# Mutating a nanobody against sesame RPP13-like protein 3

The target was disease resistance RPP13-like protein 3, from Sesamum.

Target sequence: MGGIGKSTLPREVYNHVDVAARFECRAWAAVSREFNPKEIIKSLMLQLLDREEKREMLEIMEKSDLQNVKNMLHQQLQGKRYFIVLDDVWQEEAWESLTGAFPDEEAYIEM

Starting nanobody, numbered sequentially rather than by an antibody scheme: QVQLVESGGALVQPGGSLRLSCAASGFTVRGRNARWYRQAPGKEREWVAGMYPKWRVNSYEDSVKGRFTISRDDARNTVYLQMNSLKPEDTAVYYCNVEYDRDYWGQGTQVTVSS

A model of the two together, with the target as the first chain:
């Protein structure tokens, strides 16, 4: 976490060619004040999936609780090097609600 | 060739249980998305439950969550819907849907919950 022009710094890092070369997948979620963990995961998944996978994912998420939705993101990221930005997440409880959604692997998560 | 056949629908009292079966022939159900739908008289067909192996997710419509369970037996090539604590509003024809090279549907099985 940089602490210098938060939205500007993470975006420049996110778009850098070295990040694209190092990580197999990347996604960026802009988090509003009214934090909704299912909507955050949905936004990330829409960036990580191809067209057919998106349609299936949206059907499932509408009918799934948060734990199932977290499992879907976990399965998508499992075994991959990923770079995830959770822009403007400043509440500890918001991050805690996402516990278990991100595999412990060669990963970068910026808040 | 490709066929889905539902069975197990019956007349039961409120609070009762039923298990619906969806036997597939012409392809294997393993690893494929499977869903149960139902249609009450005068209403549109509605989604009830789904099994999505890629995501390791089973999902349920809110009114059946905690009462219904979708499952699969690969050896019998059959998808199930276990229905517990049945209510009159569960009365419908139940349809199985399985994705293979396209969506396949069964003919339906009638469930009637009445005192």
């Amino acid at each position: 976490m940089g602490g210098i022009g938060k939205s500007t710094l993470p975006r420049e890092v996110y778009n850098h060619v070295d990040v694209a070369a190092r990580f197999e997948c990347r996604a960026w979620a802009a988090v509003s004040r009214e934090f909704n963990p299912k909507e955050i995961i949905k936004s990330l998944m829409l960036q990580l999936l191809d067209r057919e996978e998106k349609r299936e994912m949206l059907e499932i998420m509408e009918k799934s609780d948060l734990q199932n939705v977290k499992n879907m993101l976990h399965q998508q990221l499992q075994g991959k090097r990923y770079f995830i930005v959770l822009d403007d997440v400043w509440q500890e409880e918001a991050w805690e609600s996402l516990t278990g959604a991100f595999p412990d692997e060669e990963a970068y998560i910026e808040m | 060739q490709v066929q889905l056949v539902e069975s197990g629908g019956a007349l039961v009292q409120p609070g009762g249980s039923l298990r619906l079966s969806c036997a597939a022939s012409g392809f294997t159900v393993r690893g494929r998305n499977a869903r149960w739908y139902r249609q009450a008289p005068g209403k549109e067909r509605e989604w009830v439950a789904g099994m999505y192996p890629k995501w390791r997710v089973n999902s349920y419509e809110d009114s059946v969550k905690g009462r219904f369970t979708i499952s699969r037996d690969d050896a019998r090539n059959t998808v199930y819907l276990q229905m517990n604590s049945l209510k009159p509003e569960d009365t419908a024809v139940y349809y199985c849907n399985v994705e293979y090279d396209r969506d396949y549907w069964g003919q339906g099985t009638q469930v009637t919950v009445s005192s």

Every structure and binding effect described here was computed, not measured.

## 1. V57G

Carrying V57G, the binder was predicted to bind less well than the running best, at this point the starting design. V57, in the binder's CDR2 loop, had rested against the target's N68, and with glycine there the binder could not be placed reliably. Glycine removes the side chain and loosens the backbone, and either might explain the loss. The mutation was dropped.

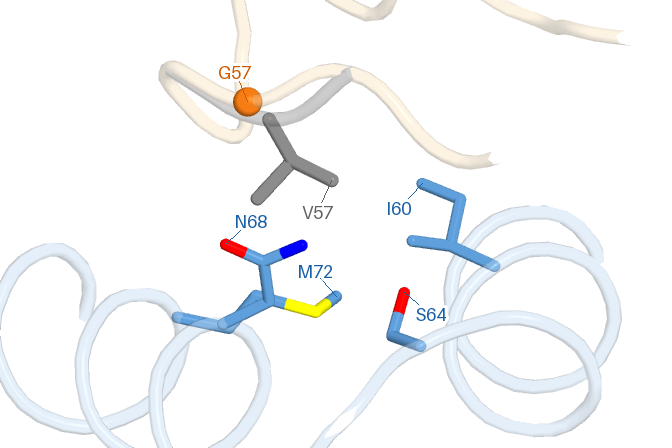
V57G overlaid on the earlier pose, with the old side chain in gray, the new residue in orange and target residues I60, S64, N68 and M72 in blue. Only one of the repeated predictions is pictured each time, with dashes for its possible hydrogen bonds; only those that persist from model to model count as bonds in the text.

## 2. Y52F/V57P

The predicted binding verdict on Y52F/V57P: worsened. In the running best, CDR2 residue Y52 lay against the target's I60, and V57 against the target's N68. The variant had no dependable pose. Phenylalanine keeps the ring but lacks the hydroxyl, while proline constrains the backbone. Either could have unsettled the loop, and neither was kept.

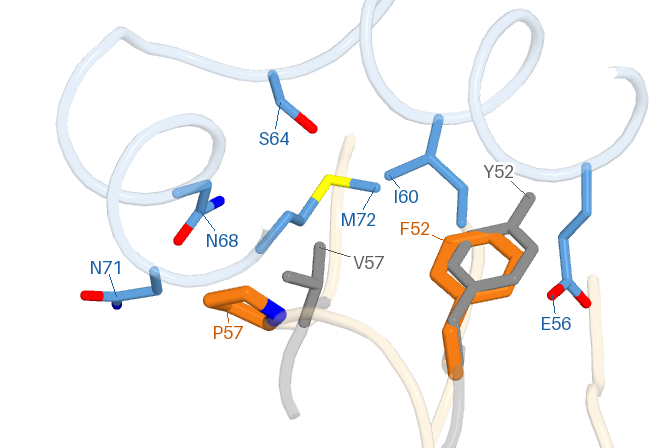
Y52F/V57P overlaid on the earlier pose, near target residues E56, I60, N68 and M72.

## 3. R35L/V57H

The computed effect of R35L/V57H on binding, judged against the running best, was a reduction. R35 in CDR1 had formed a salt bridge with the target's E59, which leucine cannot do. Histidine put a polar ring where valine had met the target's N68. With the resulting complex uncertain, the loss could not be assigned to either mutation, and both were discarded.

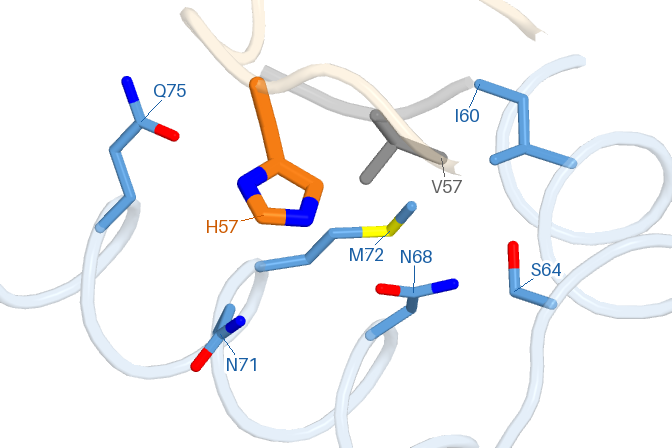
V57H among target residues I60, N68, N71, M72 and Q75.

## 4. N33K/S59K

With N33K/S59K, the binder fell behind the running best in predicted binding. N33 in CDR1 had hydrogen-bonded to the target's E56, and S59 in CDR2 to the target's S64. Lysine might seem a natural match for a surface rich in acidic residues, yet no convincing pose emerged. Perhaps a long chain did not fit where a short polar one had sufficed. The starting design stayed.

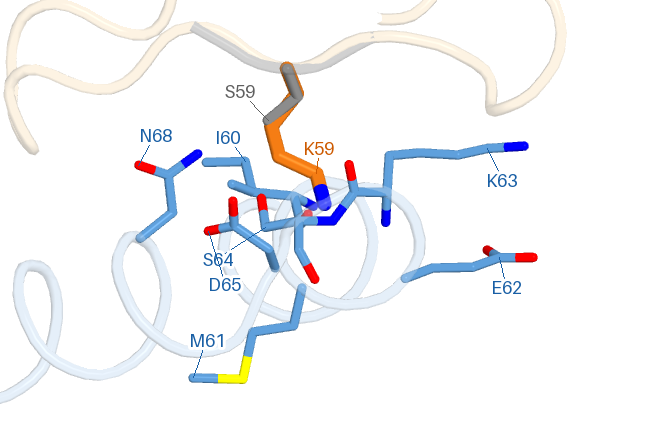
S59K overlaid on the earlier pose, beside target residues K63, S64, D65 and N68.

## 5. K54H/V57Q

For K54H/V57Q, the verdict was weaker predicted binding. K54 in CDR2 had made a salt bridge with the target's E53, and histidine, shorter and mostly uncharged, is a poor substitute in such a pair. Glutamine meanwhile brought a polar amide to the spot facing the target's N68. Both were plausible costs, but the variant's placement was too uncertain to separate them, and it was set aside.

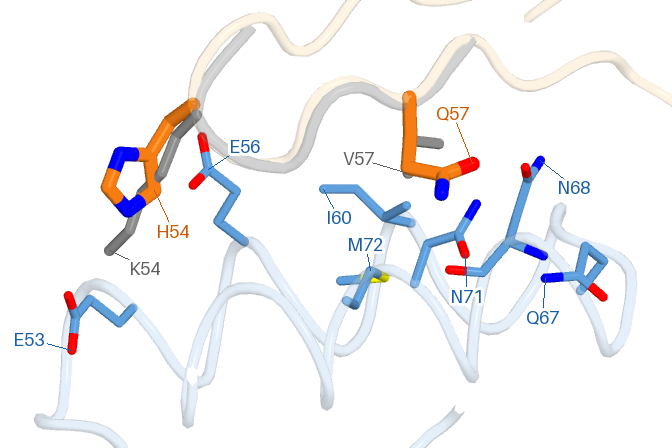
K54H/V57Q overlaid on the earlier pose, with target residues E53, E56, N68 and M72.

## 6. Y52R/R56K

The effect of Y52R/R56K was a drop in modelled binding relative to the running best. The binder's Y52 had covered the target's I60, while R56, also in CDR2, had leaned on the target's Q75. The variant gave no trustworthy pose and was not retained. Arginine may be a poor partner for a nonpolar isoleucine, and lysine, although still positive, lacks arginine's flat guanidinium group.

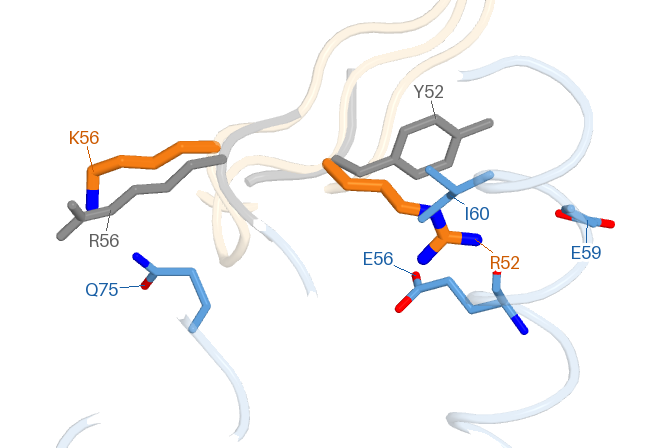
Y52R/R56K overlaid on the earlier pose, near target residues E56, E59, I60 and Q75.

## 7. N33H/W55I

Carrying N33H/W55I, the binder was expected to bind more weakly than the running best. W55 in CDR2 had nestled into a hydrophobic patch made of the target's M45, L49, I60 and M72. Like the binder's N33, it had also hydrogen-bonded to the target's E56. Isoleucine is hydrophobic too, but may be too small to span that patch. The histidine could also have contributed, and no clear binding mode was found. Neither mutation went forward.

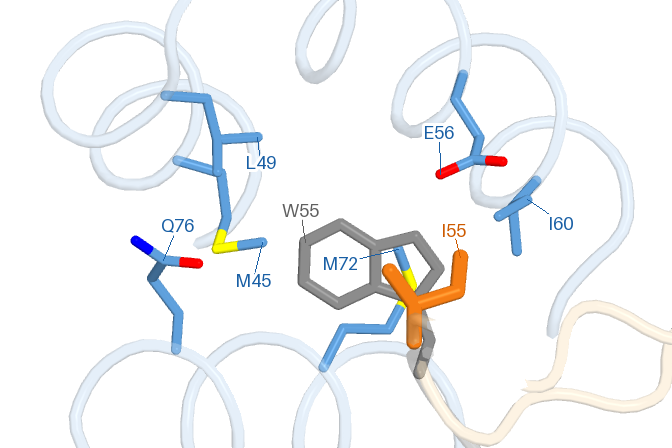
W55I overlaid on the earlier pose, facing target residues M45, L49, E56, I60 and M72.

## 8. W55Q/S59D

The modelled verdict for W55Q/S59D: binding worsened. Glutamine replaced the large ring on the target's hydrophobic patch with a polar group that is costly to bury. Aspartate replaced the serine bonded to the target's S64, adding negative charge near the target's D65. These were only possible causes, since the variant's pose was unresolved. The running best was unchanged.

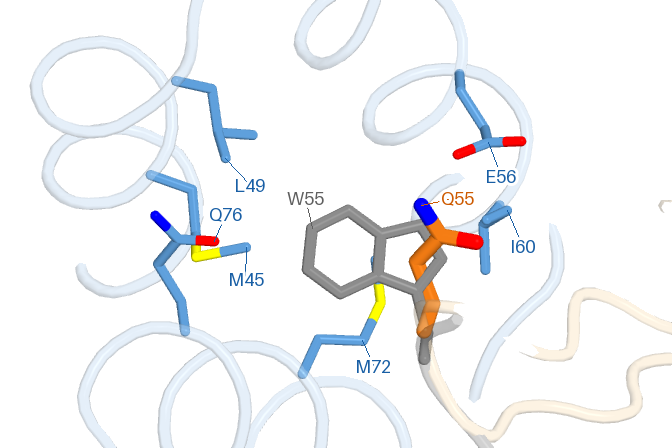
W55Q overlaid on the earlier pose, with target residues M45, L49, I60 and M72.

## 9. Y52G/S59N

Judged against the running best, the predicted effect of Y52G/S59N was reduced binding. Glycine removed the whole ring that had touched the target's I60. Asparagine can still form hydrogen bonds, but its extra length may not suit the geometry serine had with the target's S64. The binder no longer settled into a credible position, and the pair was dropped.

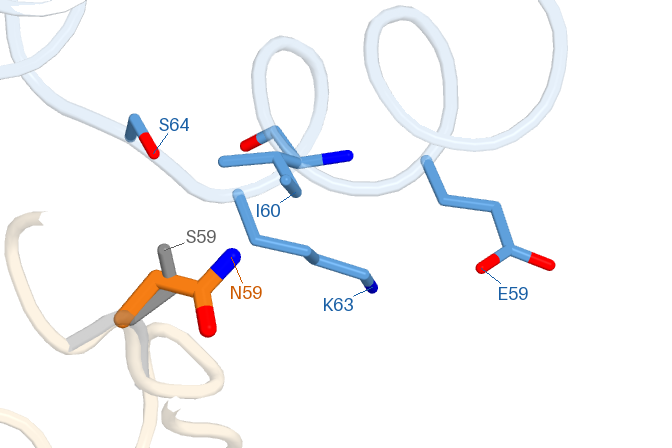
S59N overlaid on the earlier pose, beside target residues E59, I60, K63 and S64.

## 10. N33H/Y52F

With N33H/Y52F, the binder's computed binding was poorer than that of the running best. Histidine could in principle have inherited the hydrogen bond to the target's E56, and phenylalanine the contact with the target's I60, but there was no reliable pose to show either. Both mutations had appeared in earlier losing pairs, never alone, so their separate costs remained unknown. Neither was adopted.

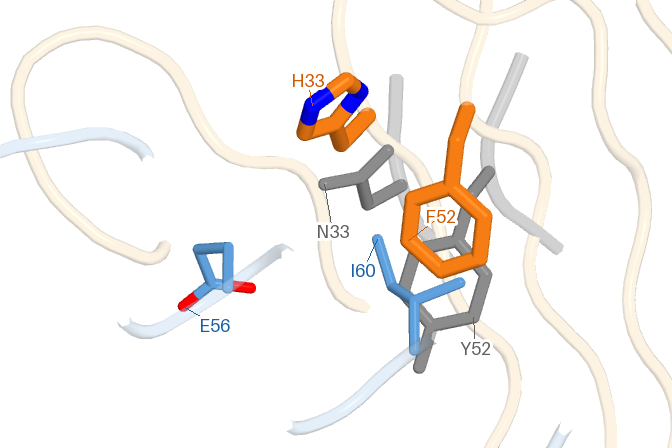
N33H/Y52F with target residues E56 and I60.

## 11. R56S/S59D

The verdict on R56S/S59D was a decline in predicted binding. Serine is probably too short to reach the target's Q75 as arginine had, and aspartate cannot donate a hydrogen bond to the target's S64 as serine can. Together they also made CDR2 more negative, which may not suit this acidic surface. The variant lacked a well-defined pose and was discarded.

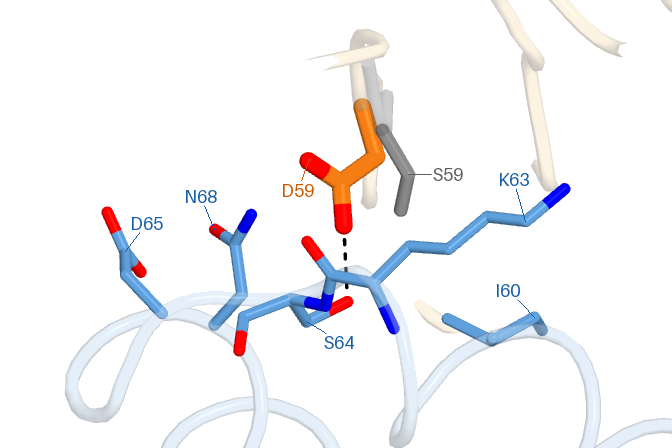
S59D among target residues I60, K63, S64, D65 and N68.

## 12. K54P/S59L

The modelled effect of K54P/S59L, compared with the running best, was weaker binding. Proline gave up the charge that had paired with the target's E53 and restricted the loop's backbone. Leucine gave up the hydroxyl beside the target's S64 and added bulk. Losing either polar contact could have mattered, though the complex was too uncertain to tell. The starting design remained in place.

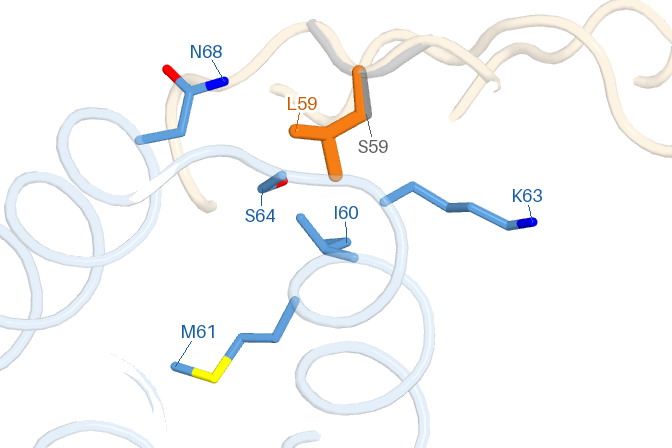
S59L overlaid on the earlier pose, near target residues I60, K63, S64 and N68.

## 13. W55L/R56K

Carrying W55L/R56K, the binder was impaired in predicted binding relative to the running best. Both swaps preserved the broad chemistry: hydrophobic opposite the target's M45, L49, I60 and M72, and positive beside its Q75. Even so, the variant could not be positioned with confidence, suggesting that side-chain shape mattered at one or both sites. It was not kept.

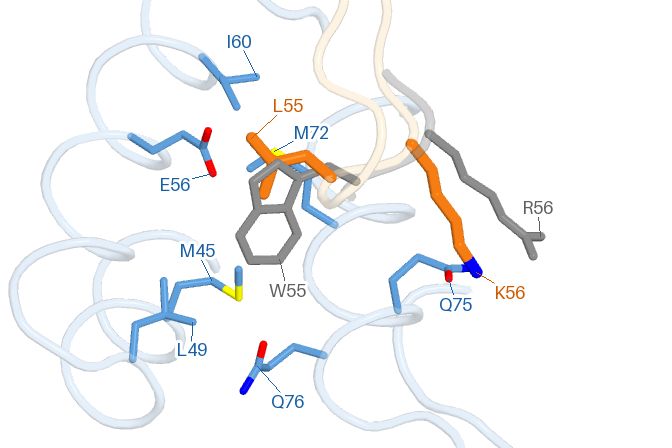
W55L/R56K overlaid on the earlier pose, with target residues M45, L49, I60, M72 and Q75.

## 14. Y52L

The computed verdict for Y52L: binding worsened. Leucine is ordinarily a good partner for an isoleucine such as the target's I60, yet putting it in place of the binder's tyrosine left no dependable pose. Because this mutation came alone, the loss belonged to position 52. Hydrophobicity was apparently not enough, and the flat ring, its hydroxyl or both probably contributed. Tyrosine stayed.

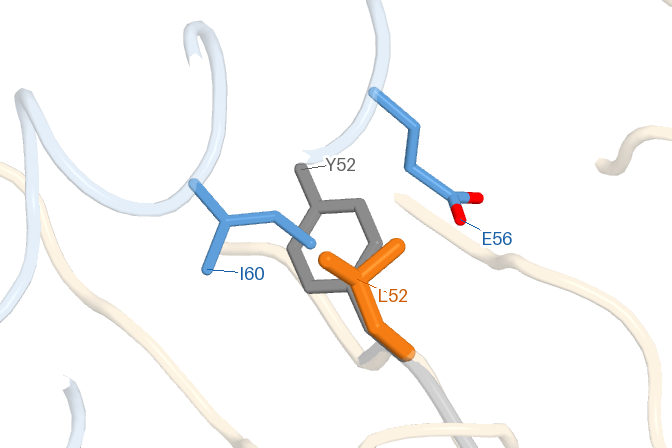
Y52L overlaid on the earlier pose, beside target residues E56 and I60.

## 15. K54R/W55Y

The effect of K54R/W55Y on predicted binding, judged against the running best, was an improvement. The binder's R54 kept the salt bridge to the target's E53 and now also lay against that residue. It added a salt bridge to the target's E56 and a hydrogen bond to its Q76, as arginine's broad guanidinium group can serve several partners at once.

The binder's Y55 still covered the target's M45, I60 and M72, though it lost tryptophan's contact with L49 and hydrogen bond to E56. A reasonable reading is that tyrosine preserved the core aromatic packing while arginine extended the polar network, but neither was tested alone. The pair became the running best.

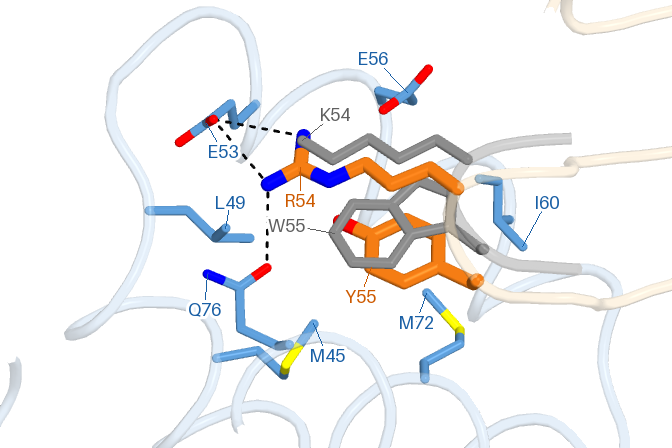
K54R/W55Y with target residues M45, E53, E56, I60, M72 and Q76.

## 16. R35M/N58Q

With R35M/N58Q added, the binder was predicted to bind better than the running best. In CDR1, M35 gave up arginine's salt bridge with the target's E59 and made no lasting contact of its own. In CDR2, Q58 kept the backbone hydrogen bond that asparagine had made with the target's N68.

These contacts did not explain the gain, although they showed that the salt bridge was dispensable in this setting. Both mutations were carried forward alongside K54R/W55Y.

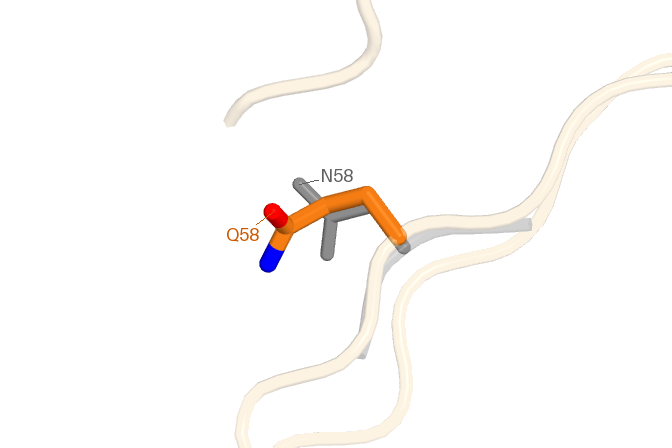
N58Q, with no target residue close enough to be drawn.

## 17. V57Q

The verdict on V57Q alone was far weaker predicted binding than the running best. The binder's V57 had still been resting on the target's N68, and with glutamine no reliable complex emerged. An amide might look like a good partner for asparagine, but the original contact was packing rather than hydrogen bonding. The size of the loss suggested a need for a branched, nonpolar side chain, and the mutation was rejected.

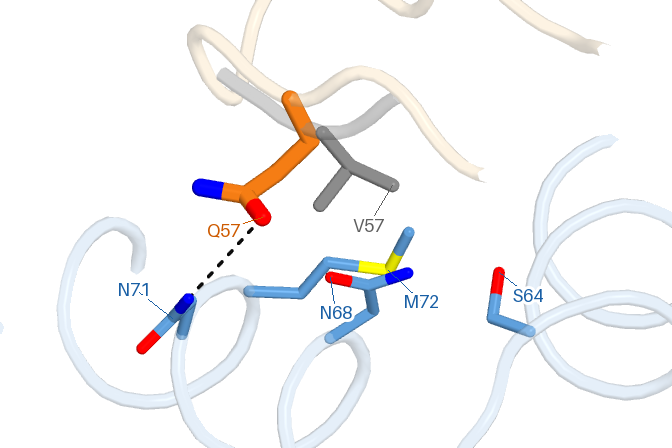
V57Q near target residues S64, N68, N71 and M72.

## 18. V57I

Set against the running best, the computed effect of V57I was improved binding. The binder's I57 held on to the contact with the target's N68 and also reached its M72, part of the hydrophobic patch under the binder's Y55. Isoleucine shares valine's branching next to the backbone and is one carbon larger, so it probably extended the packing without disturbing the loop. The mutation was kept.

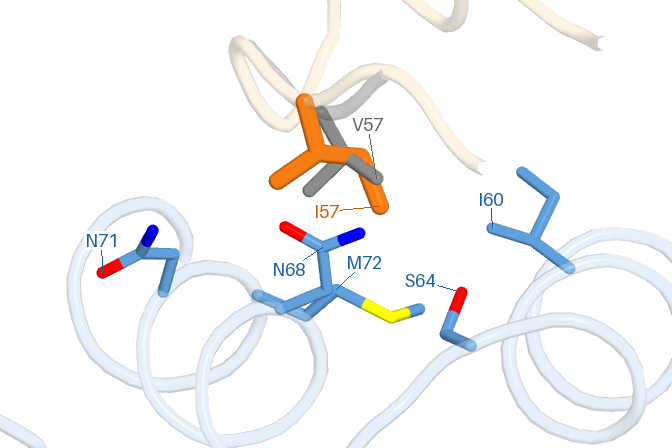
V57I among target residues I60, S64, N68, N71 and M72.

## The resulting design

The best design overall carried R35M/K54R/W55Y/V57I/N58Q. It was predicted to bind far better than the starting nanobody, and its interface was modelled with confidence.

Final sequence: QVQLVESGGALVQPGGSLRLSCAASGFTVRGRNAMWYRQAPGKEREWVAGMYPRYRIQSYEDSVKGRFTISRDDARNTVYLQMNSLKPEDTAVYYCNVEYDRDYWGQGTQVTVSS

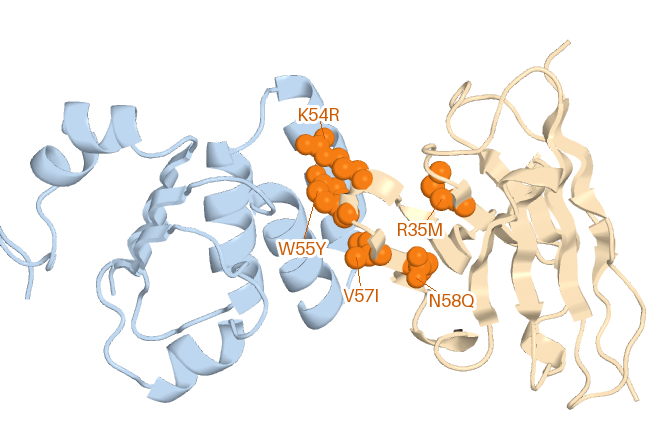
The whole final complex, with the target in pale blue, the binder in pale orange and the side chains that differ from the start as orange spheres.

## What this target wants from a binder

The predictions favor a binder whose CDR2 covers the target's helical hydrophobic patch of M45, I60 and M72. That means tyrosine at binder position 52, an aromatic ring at 55 and a branched nonpolar residue at 57, where isoleucine did best. Beside the patch, they favor a long, positive side chain at binder position 54, with arginine engaging the target's E53, E56 and Q76. The evidence is most direct at 52 and 57, since the other positions changed only in pairs.

Around that core, the predictions favor keeping the polar contacts: binder N33 with target E56, binder R56 with target Q75, binder S59 with target S64 and N68, and the backbone hydrogen bond between binder Q58 and target N68. Binder position 35 does not appear to need a charge. In the framework, W47 rests on the target's K63 and K65 pairs with the target's D65, though neither was varied. Also untested were the like charges left in CDR3, with E99 near the target's E56 and R102 near the target's R55.

The clearest things to avoid in the binder are glycine or glutamine at 57 and leucine at 52. With less certainty, the predictions also argue against a non-aromatic residue at 55, loss of the positive charge at 54, anything larger than serine at 59, and replacing N33 or R56.